The binder covers a patch of strands and neighboring loops on an MmcQ/YjbR family DNA-binding protein from Polyangiaceae, a surface that mixes aromatic side chains with charged ones. All structures and changes in binding described here come from computation, and none is an experimental observation.

The target sequence, which may be one domain of the protein: MQGPGGILERFRAICMSLPEATEVLAWGHPTFRVKDKIFAGIGGKNGVWSFGVKTTLEMQAGLVATDPRFTIAKYVGKHGWVDVRIDEQKDGPVDWNEVRALVVGSYKMIAPKALASRVED

The starting design, a 64-residue minibinder: RPPPDDYTASVEEIADYVAARLEAAGRHGDAETARRRAAELRDSDDEDAKIDVLFDLNVLLREV

Modelled complex:
């Protein structure tokens, strides 16, 4: 059940606020793209969500080493992708400033520079 | 069967692994789709298309 302000809806709002972002369903799961290149995706089961974003390899290594919510994304990890757990029962309330920072960072790595430059940190 | 190597496996090797997991879960249509999308990229140099397929395969793998 998703109401206004739900995790999926809030994540979608962040992604769709970015210039020329589009949403494409991959086997029913939202992915978010700029110029047809994926910069984020989200999936969930039984109230636990996970979202994927691209980081630098150095940031990926640091996050995974220090924070159990982060894992190297299978098969795309060599390209800097991480998966981020969202589980409010286990991890407490979602830090939406952190989520936005991760999504924006991924967007800026993927988008053309003209679009990326329009986005405030 | 050990999972394919995260670093060196081809998209087809990964798709075949995911398809086998989907078949064990009774999701035969999804398994066929996974293998077909990977085969379409067999000789492609389009790295963005490969990342798209791998991302979709990860979604399917989480479900099984």

The binder's third helix lies across the target's strands, its second helix meets target Trp27, and its first helix and N-terminal loop reach the target loop around Tyr75. Each variant is built on and compared with the baseline, the best design up to that point.

Q: What comes of changing binder Pro3 to Met together with Asp30 to Glu?

A: The calculation has no real preference, so the baseline stays. In the N-terminal loop, Pro3 only grazes target Tyr75, whereas Met rests against target Lys74. In the second helix, Glu30 still touches target Trp27 but lacks the hydrogen bond Asp makes. The binder's loop also gains hydrogen bonds to Tyr75 and loses one to target Lys78, so gains and losses may cancel.

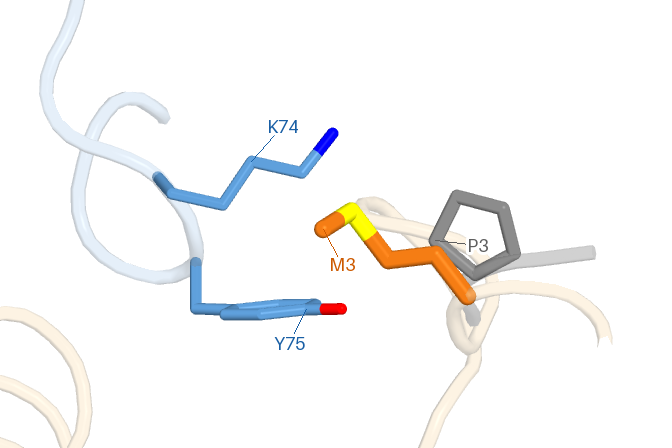
Binder Pro3 to Met beside target Lys74 and Tyr75, with the old side chain in gray, the new one in orange and target residues in blue. The close-ups each come from a single predicted structure, whose polar contacts are dashed; the text goes by what most predictions agree on, which may be fewer bonds.

Q: How does Ile14 to Leu fare in the binder's first helix?

A: It is neither favored nor disfavored, and is not kept. Both side chains lie against target Tyr75. They are equally large and nonpolar, which probably lets either cover the ring, although the salt bridge from binder Asp6 to target Lys74 is lost.

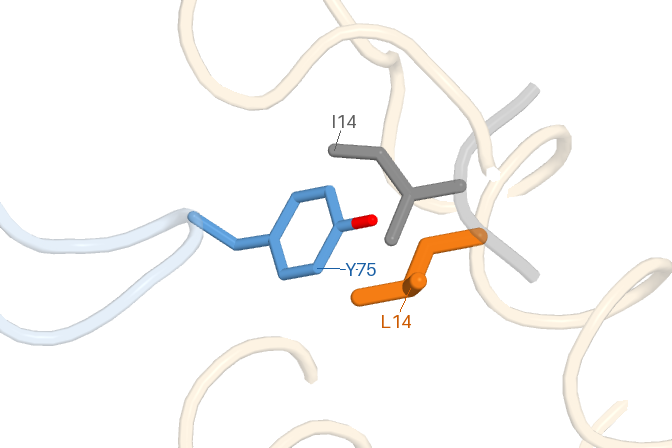
Binder Ile14 to Leu, with target Tyr75.

Q: What about Arg62 to Leu, near the end of the binder's third helix?

A: The predicted binding is about the same, and Arg stays. Arg62 forms a salt bridge with target Asp83, while Leu merely brushes target Ser50. Either that bridge is worth little, or a new one between binder Asp56 and target Arg33 makes up for it.

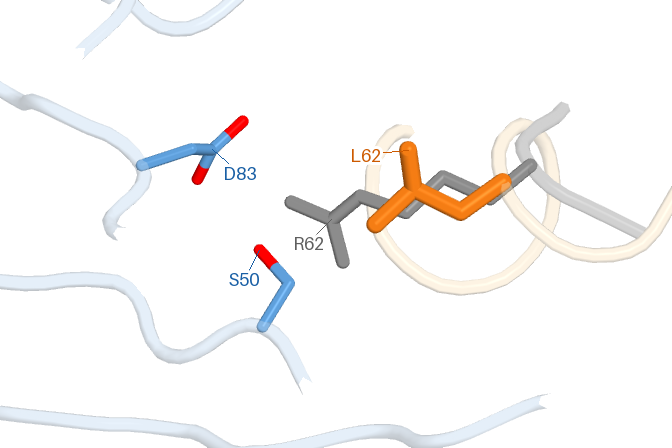
Binder Arg62 to Leu, with target Ser50 and Asp83.

Q: What happens when binder Pro3 to Asp is paired with Ile14 to Tyr?

A: The calculation strongly disfavors the pair, and it is dropped. Both original residues sit by target Tyr75, Pro3 loosely and Ile14 closely. The variant cannot be placed reliably on the target, so there are no new contacts to read. Tyr may be too bulky for position 14, but the two mutations cannot be judged separately.

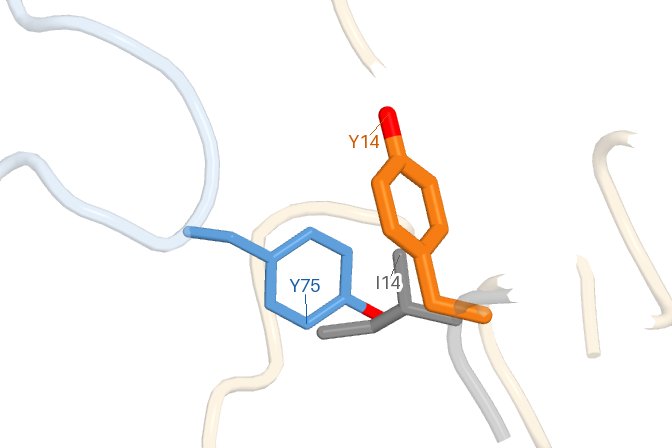
Binder Ile14 to Tyr, with target Tyr75.

Q: And binder Asp6 to Val combined with Ile14 to Arg?

A: This variant is heavily disfavored and is discarded, with no trustworthy bound arrangement emerging. In the baseline, Asp6 touches target Lys74 and Tyr75 and pairs with the lysine's charge. Val cannot make that salt bridge, and Arg puts a long, charged chain where Ile meets Tyr75. Either change, or both, could be responsible.

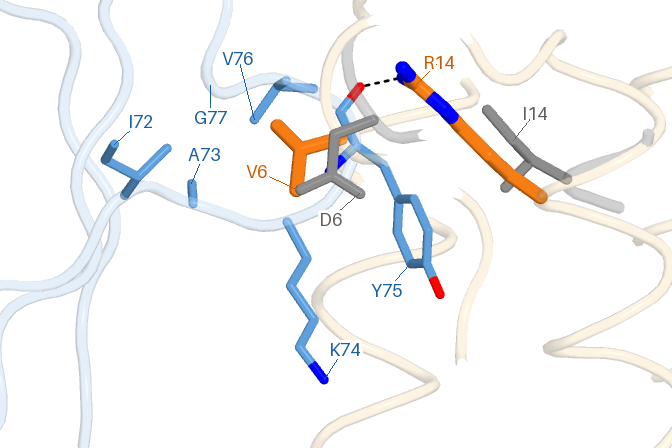
Binder Asp6 to Val and Ile14 to Arg, with the target stretch from Ile72 to Gly77.

Q: How does the binder's third helix take Leu54 to Phe?

A: The mutation is disfavored by the calculation, so Leu remains. Leu54 rests on target Val76, and Phe reaches Tyr75 as well. Meanwhile binder Pro4 leaves Tyr75 and binder Arg37 leaves target Trp27. The larger ring may shift how the binder sits, costing more than its added contact brings.

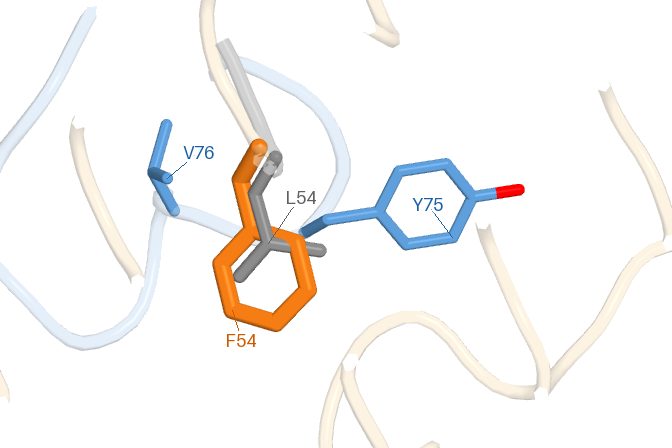
Binder Leu54 to Phe, with target Tyr75 and Val76.

Q: What does Pro4 to Ile do in the binder's N-terminal loop?

A: It comes out level with the baseline and is set aside. Pro4 leans on target Tyr75, but Ile finds no lasting partner. Binder Val18, Leu54 and Leu57 meet the ring instead, while binder Asn58 loses its hydrogen bond to the backbone of target Lys74. Tyr75 can apparently be covered in more than one way.

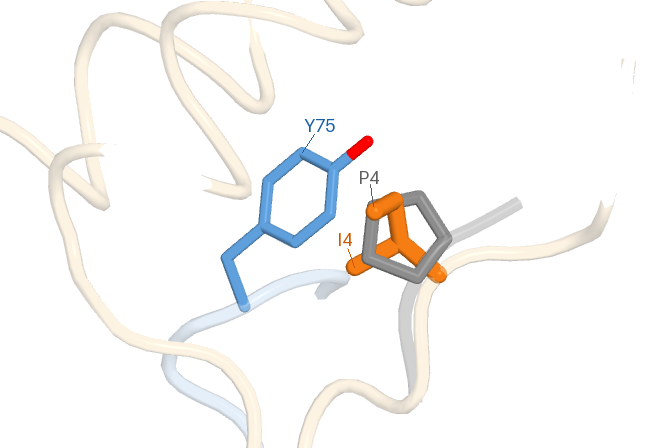
Binder Pro4 to Ile, with target Tyr75.

Q: What is the effect of Leu60 to Val in the binder's third helix?

A: The calculation is indifferent, and the baseline is unchanged. Val touches target Trp27 just as Leu does, so a smaller nonpolar side chain seems sufficient against the indole. Elsewhere, binder Arg37 leaves Trp27 and binder Leu54 picks up target Tyr75.

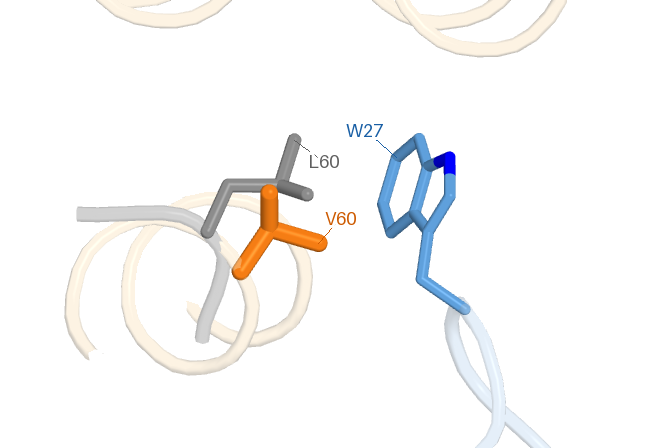
Binder Leu60 to Val, with target Trp27.

Q: How does binder Pro3 to Arg compare?

A: The calculation disfavors it, and Pro is retained. Where Pro3 skims target Tyr75, Arg lies against target Lys74, bringing like charges together. The salt bridge from binder Asp6 to Lys74 disappears, as does binder Pro4's contact with Tyr75. Repulsion is a plausible cause, since uncharged Met reaches the same lysine in an earlier paired variant with no overall penalty.

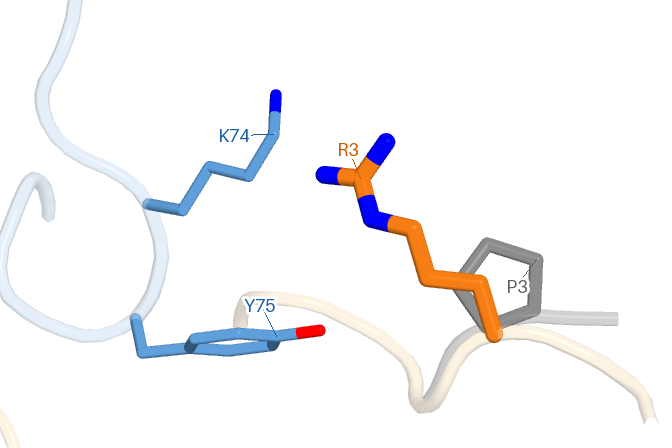
Binder Pro3 to Arg, with target Lys74 and Tyr75.

Q: What about binder Ile14 to Val?

A: Neither residue is favored over the other, so Ile stays. Val is a carbon shorter yet still reaches target Tyr75, although binder Asn58 loses touch with target Lys74. Together with the Leu variant, this suggests that any modest, branched nonpolar side chain serves here.

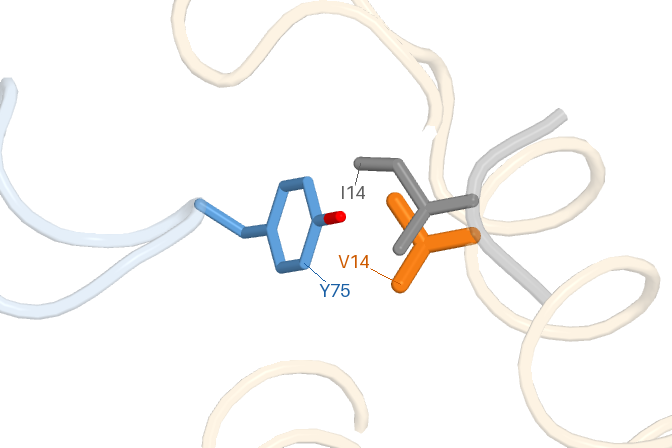
Binder Ile14 to Val, with target Tyr75.

Q: What follows from Tyr17 to Trp in the binder's first helix?

A: This variant is disfavored and goes no further. Both rings make only glancing contact with target Tyr75. The surroundings shift much as with Pro4 to Ile: binder Val18, Leu54 and Leu57 meet Tyr75, Pro4 leaves it, and Asn58 loses its backbone hydrogen bond to target Lys74. That earlier variant comes out level, so these contacts do not explain the penalty.

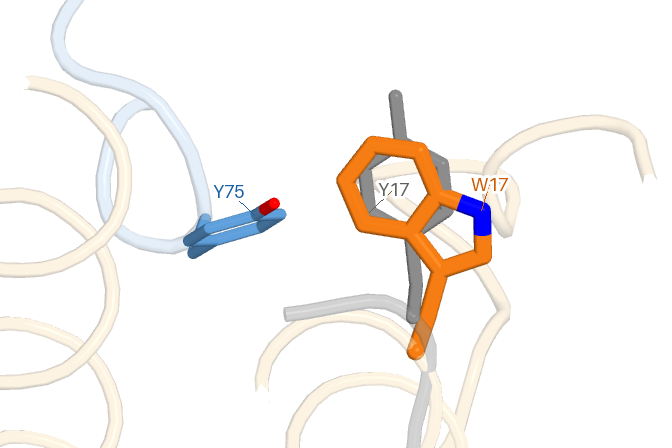
Binder Tyr17 to Trp, with target Tyr75.

Q: How do binder Thr33 to Glu and Leu61 to Asn fare together?

A: The pair is favored by the calculation and becomes the baseline. In the second helix, Glu33 lies against target Trp27, as Thr does. In the third, Leu61 grazes target Tyr75, and Asn grazes both Lys74 and Tyr75. Binder Val18, Leu54 and Leu57 close around Tyr75, while Pro4's contact and Asn58's hydrogen bond to Lys74 go. The same shift occurs in variants that do not improve, so the cause is unclear, and neither mutation can be credited alone.

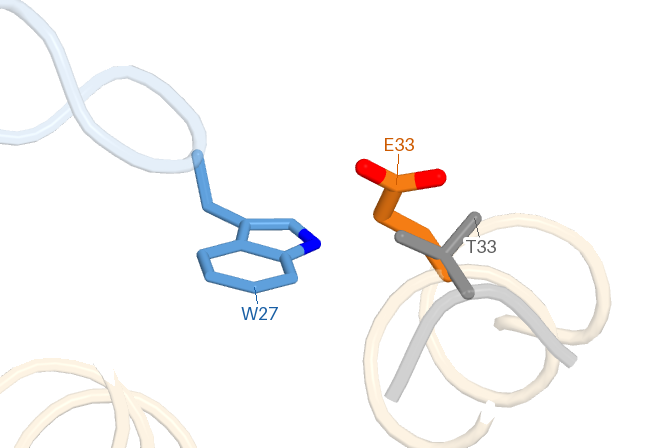
Binder Thr33 to Glu, with target Trp27.

Q: What does Tyr7 to Asp change in the binder's N-terminal loop?

A: The calculation treats it as a tie, and Tyr stays. Tyr7 rests against target Lys78 and also makes a backbone hydrogen bond with it. Asp gives up the packing but keeps the bond, which suggests that the ring contributes little.

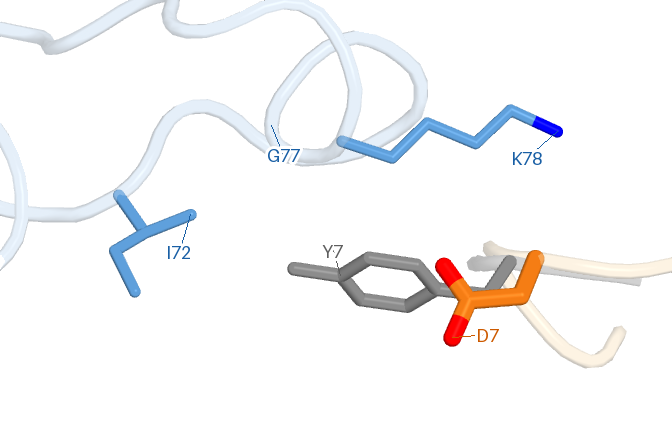
Binder Tyr7 to Asp, with target Ile72, Gly77 and Lys78.

Q: What happens with Asn58 to Arg in the binder's third helix?

A: The calculation favors Arg, which joins the baseline. Going into this variant, Asn58 touches target Lys74 and hydrogen-bonds to target Asp83. Arg turns that bond into a salt bridge and lies along both Lys74 and Tyr75, while binder Asp6 gains contact with Lys74. Arg probably suits the site because its long stem can pack against the loop while its positive tip meets the carboxylate.

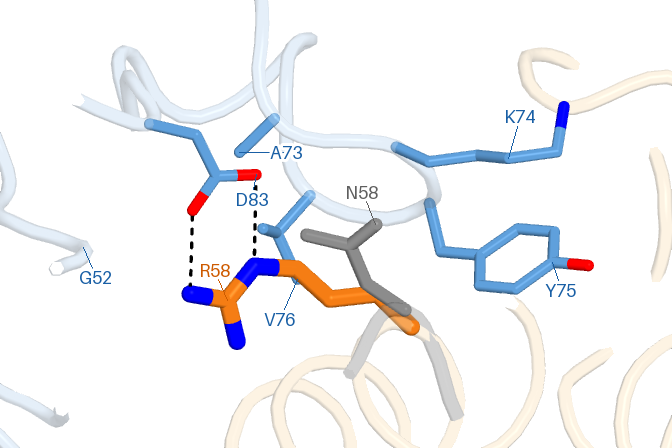
Binder Asn58 to Arg, with target Gly52, Ala73, Lys74, Tyr75, Val76 and Asp83.

Q: How is binder Ile14 to Trp received?

A: It is strongly disfavored, and Ile is kept. Trp still touches target Tyr75, and binder Asn61 gains a hydrogen bond to that residue. However, binder Asp6 loses Tyr75, Tyr7 loses its backbone bond to target Lys78, and Phe55 loses target Gly52. The indole seems too large for the space, a reading consistent with the tolerated Leu and Val and the disfavored pairs containing Tyr or Arg.

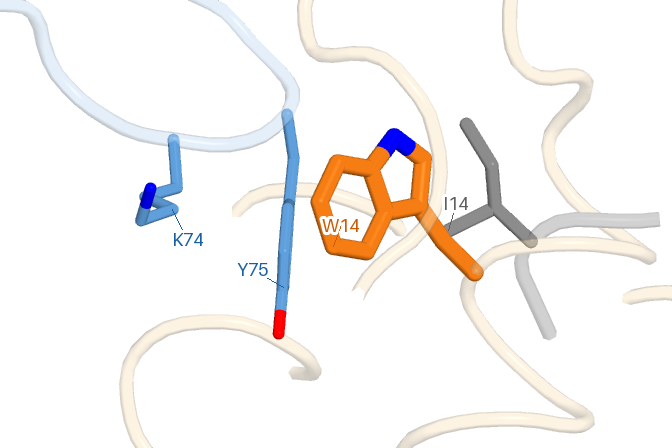
Binder Ile14 to Trp, with target Lys74 and Tyr75.

Q: What comes of Asp56 to Asn in the binder's third helix?

A: This mutation is favored by the calculation and is carried forward. Asp and Asn both lie against target Ala26 and Trp27, so the contacts alone do not account for the gain. One possibility is that a neutral amide costs less than a carboxylate to shield from water beside these nonpolar groups.

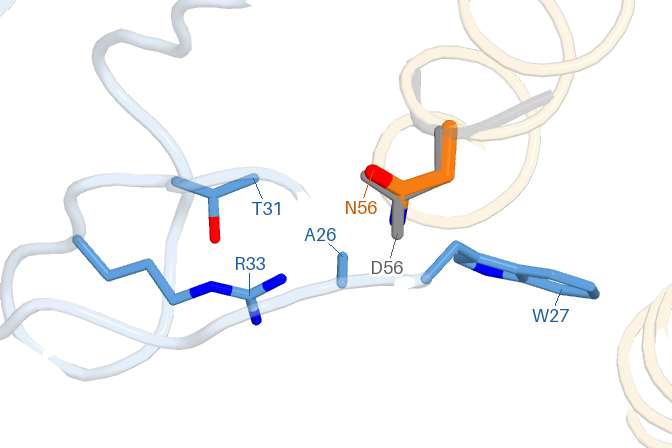
Binder Asp56 to Asn, with target Ala26, Trp27, Thr31 and Arg33.

Q: What about binder Arg62 to Pro?

A: The calculation disfavors it by a wide margin, and Arg remains. Pro loses the salt bridge to target Asp83 and has no consistent partner. Binder Asn61 also leaves target Tyr75, and binder Glu63 loses its hydrogen bond to target His29. Since Leu gives up the same bridge without penalty on an earlier baseline, the likelier cause is proline distorting the end of the helix.

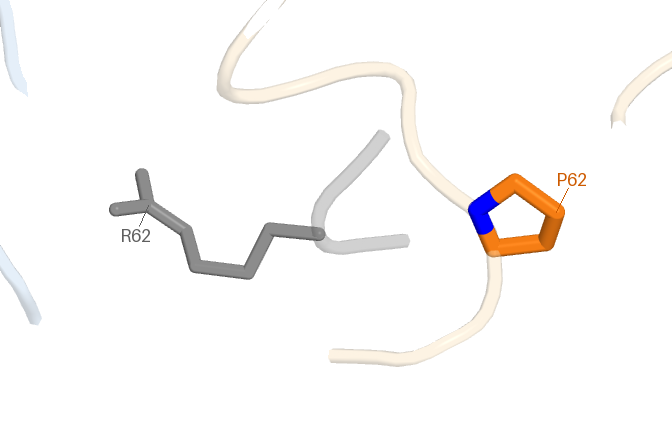
Binder Arg62 to Pro, with the old binder laid onto the new pose and no target residue close enough to draw.

Q: How does Glu47 to Gln fare, early in the binder's third helix?

A: It is neither favored nor disfavored, leaving the baseline as it is. Glu47 only brushes target His79, and Gln makes no persistent contact. The charge probably matters little this far out on the rim.

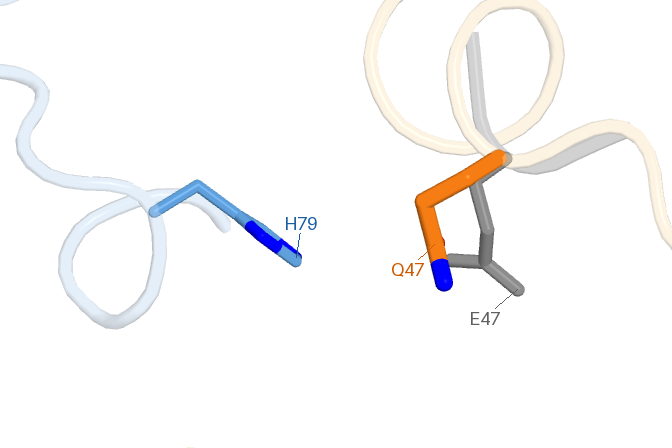
Binder Glu47 to Gln, with target His79.

Q: What is the result of Asp52 to Trp in the same binder helix?

A: Trp is disfavored by the calculation and is not adopted. Asp52 forms a salt bridge with target Arg33 and touches target Ile38. Trp spreads over target Val24, Ala26, Thr31 and Ile38 but gives up the bridge. The wider contact apparently does not compensate for removing the arginine's charged partner.

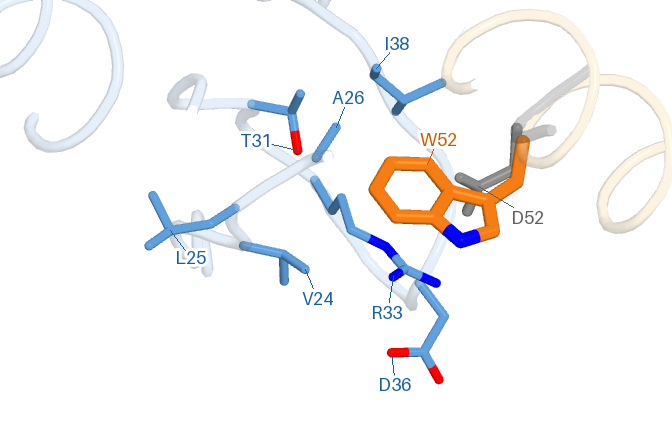
Binder Asp52 to Trp, with target Val24, Leu25, Ala26, Thr31, Arg33, Asp36 and Ile38.

The best design overall carries Thr33 to Glu, Asp56 to Asn, Asn58 to Arg and Leu61 to Asn. The calculation strongly favors it over the start and models its interface with confidence.

Its sequence: RPPPDDYTASVEEIADYVAARLEAAGRHGDAEEARRRAAELRDSDDEDAKIDVLFNLRVLNREV

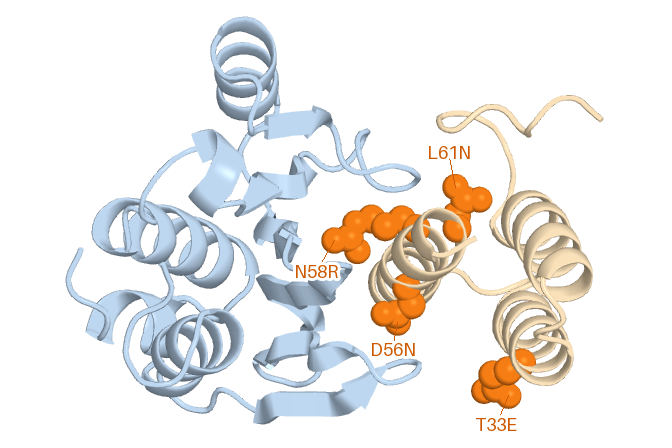
The whole final complex, with the target in pale blue, the binder in pale orange and side chains that differ from the start as orange spheres.

For this target, the predictions favor a helix laid across the strands, with nonpolar cover for the aromatic loop residues on either side. Binder Phe55 sits centrally against target Ile38, Gly41, Gly52 and Trp81, with binder Ile51 against His79 and Trp81, though neither position is varied here. Target Tyr75 is surrounded by binder Ile14, Val18, Leu54 and Leu57, where compact aliphatic side chains appear to fit best. At target Trp27, the predictions accept Leu or Val at binder position 60 and prefer neutral Asn to Asp at 56. Glu33 and Asn61 are favored as a pair.

Around that core, the modelled interface matches charges: binder Arg58 with target Asp83, Asp52 with target Arg33, Asp48 with target Lys37, and Asp6 with target Lys74. The support is clearest for Arg58 and Asp52, while binder positions 4, 7 and 47 tolerate the substitutions tried. The predictions weigh against bulkier rings at binder positions 14, 17, 52 and 54, a positive charge at position 3 beside target Lys74, and proline at position 62, where the helix helps hold binder Glu63 against target His29.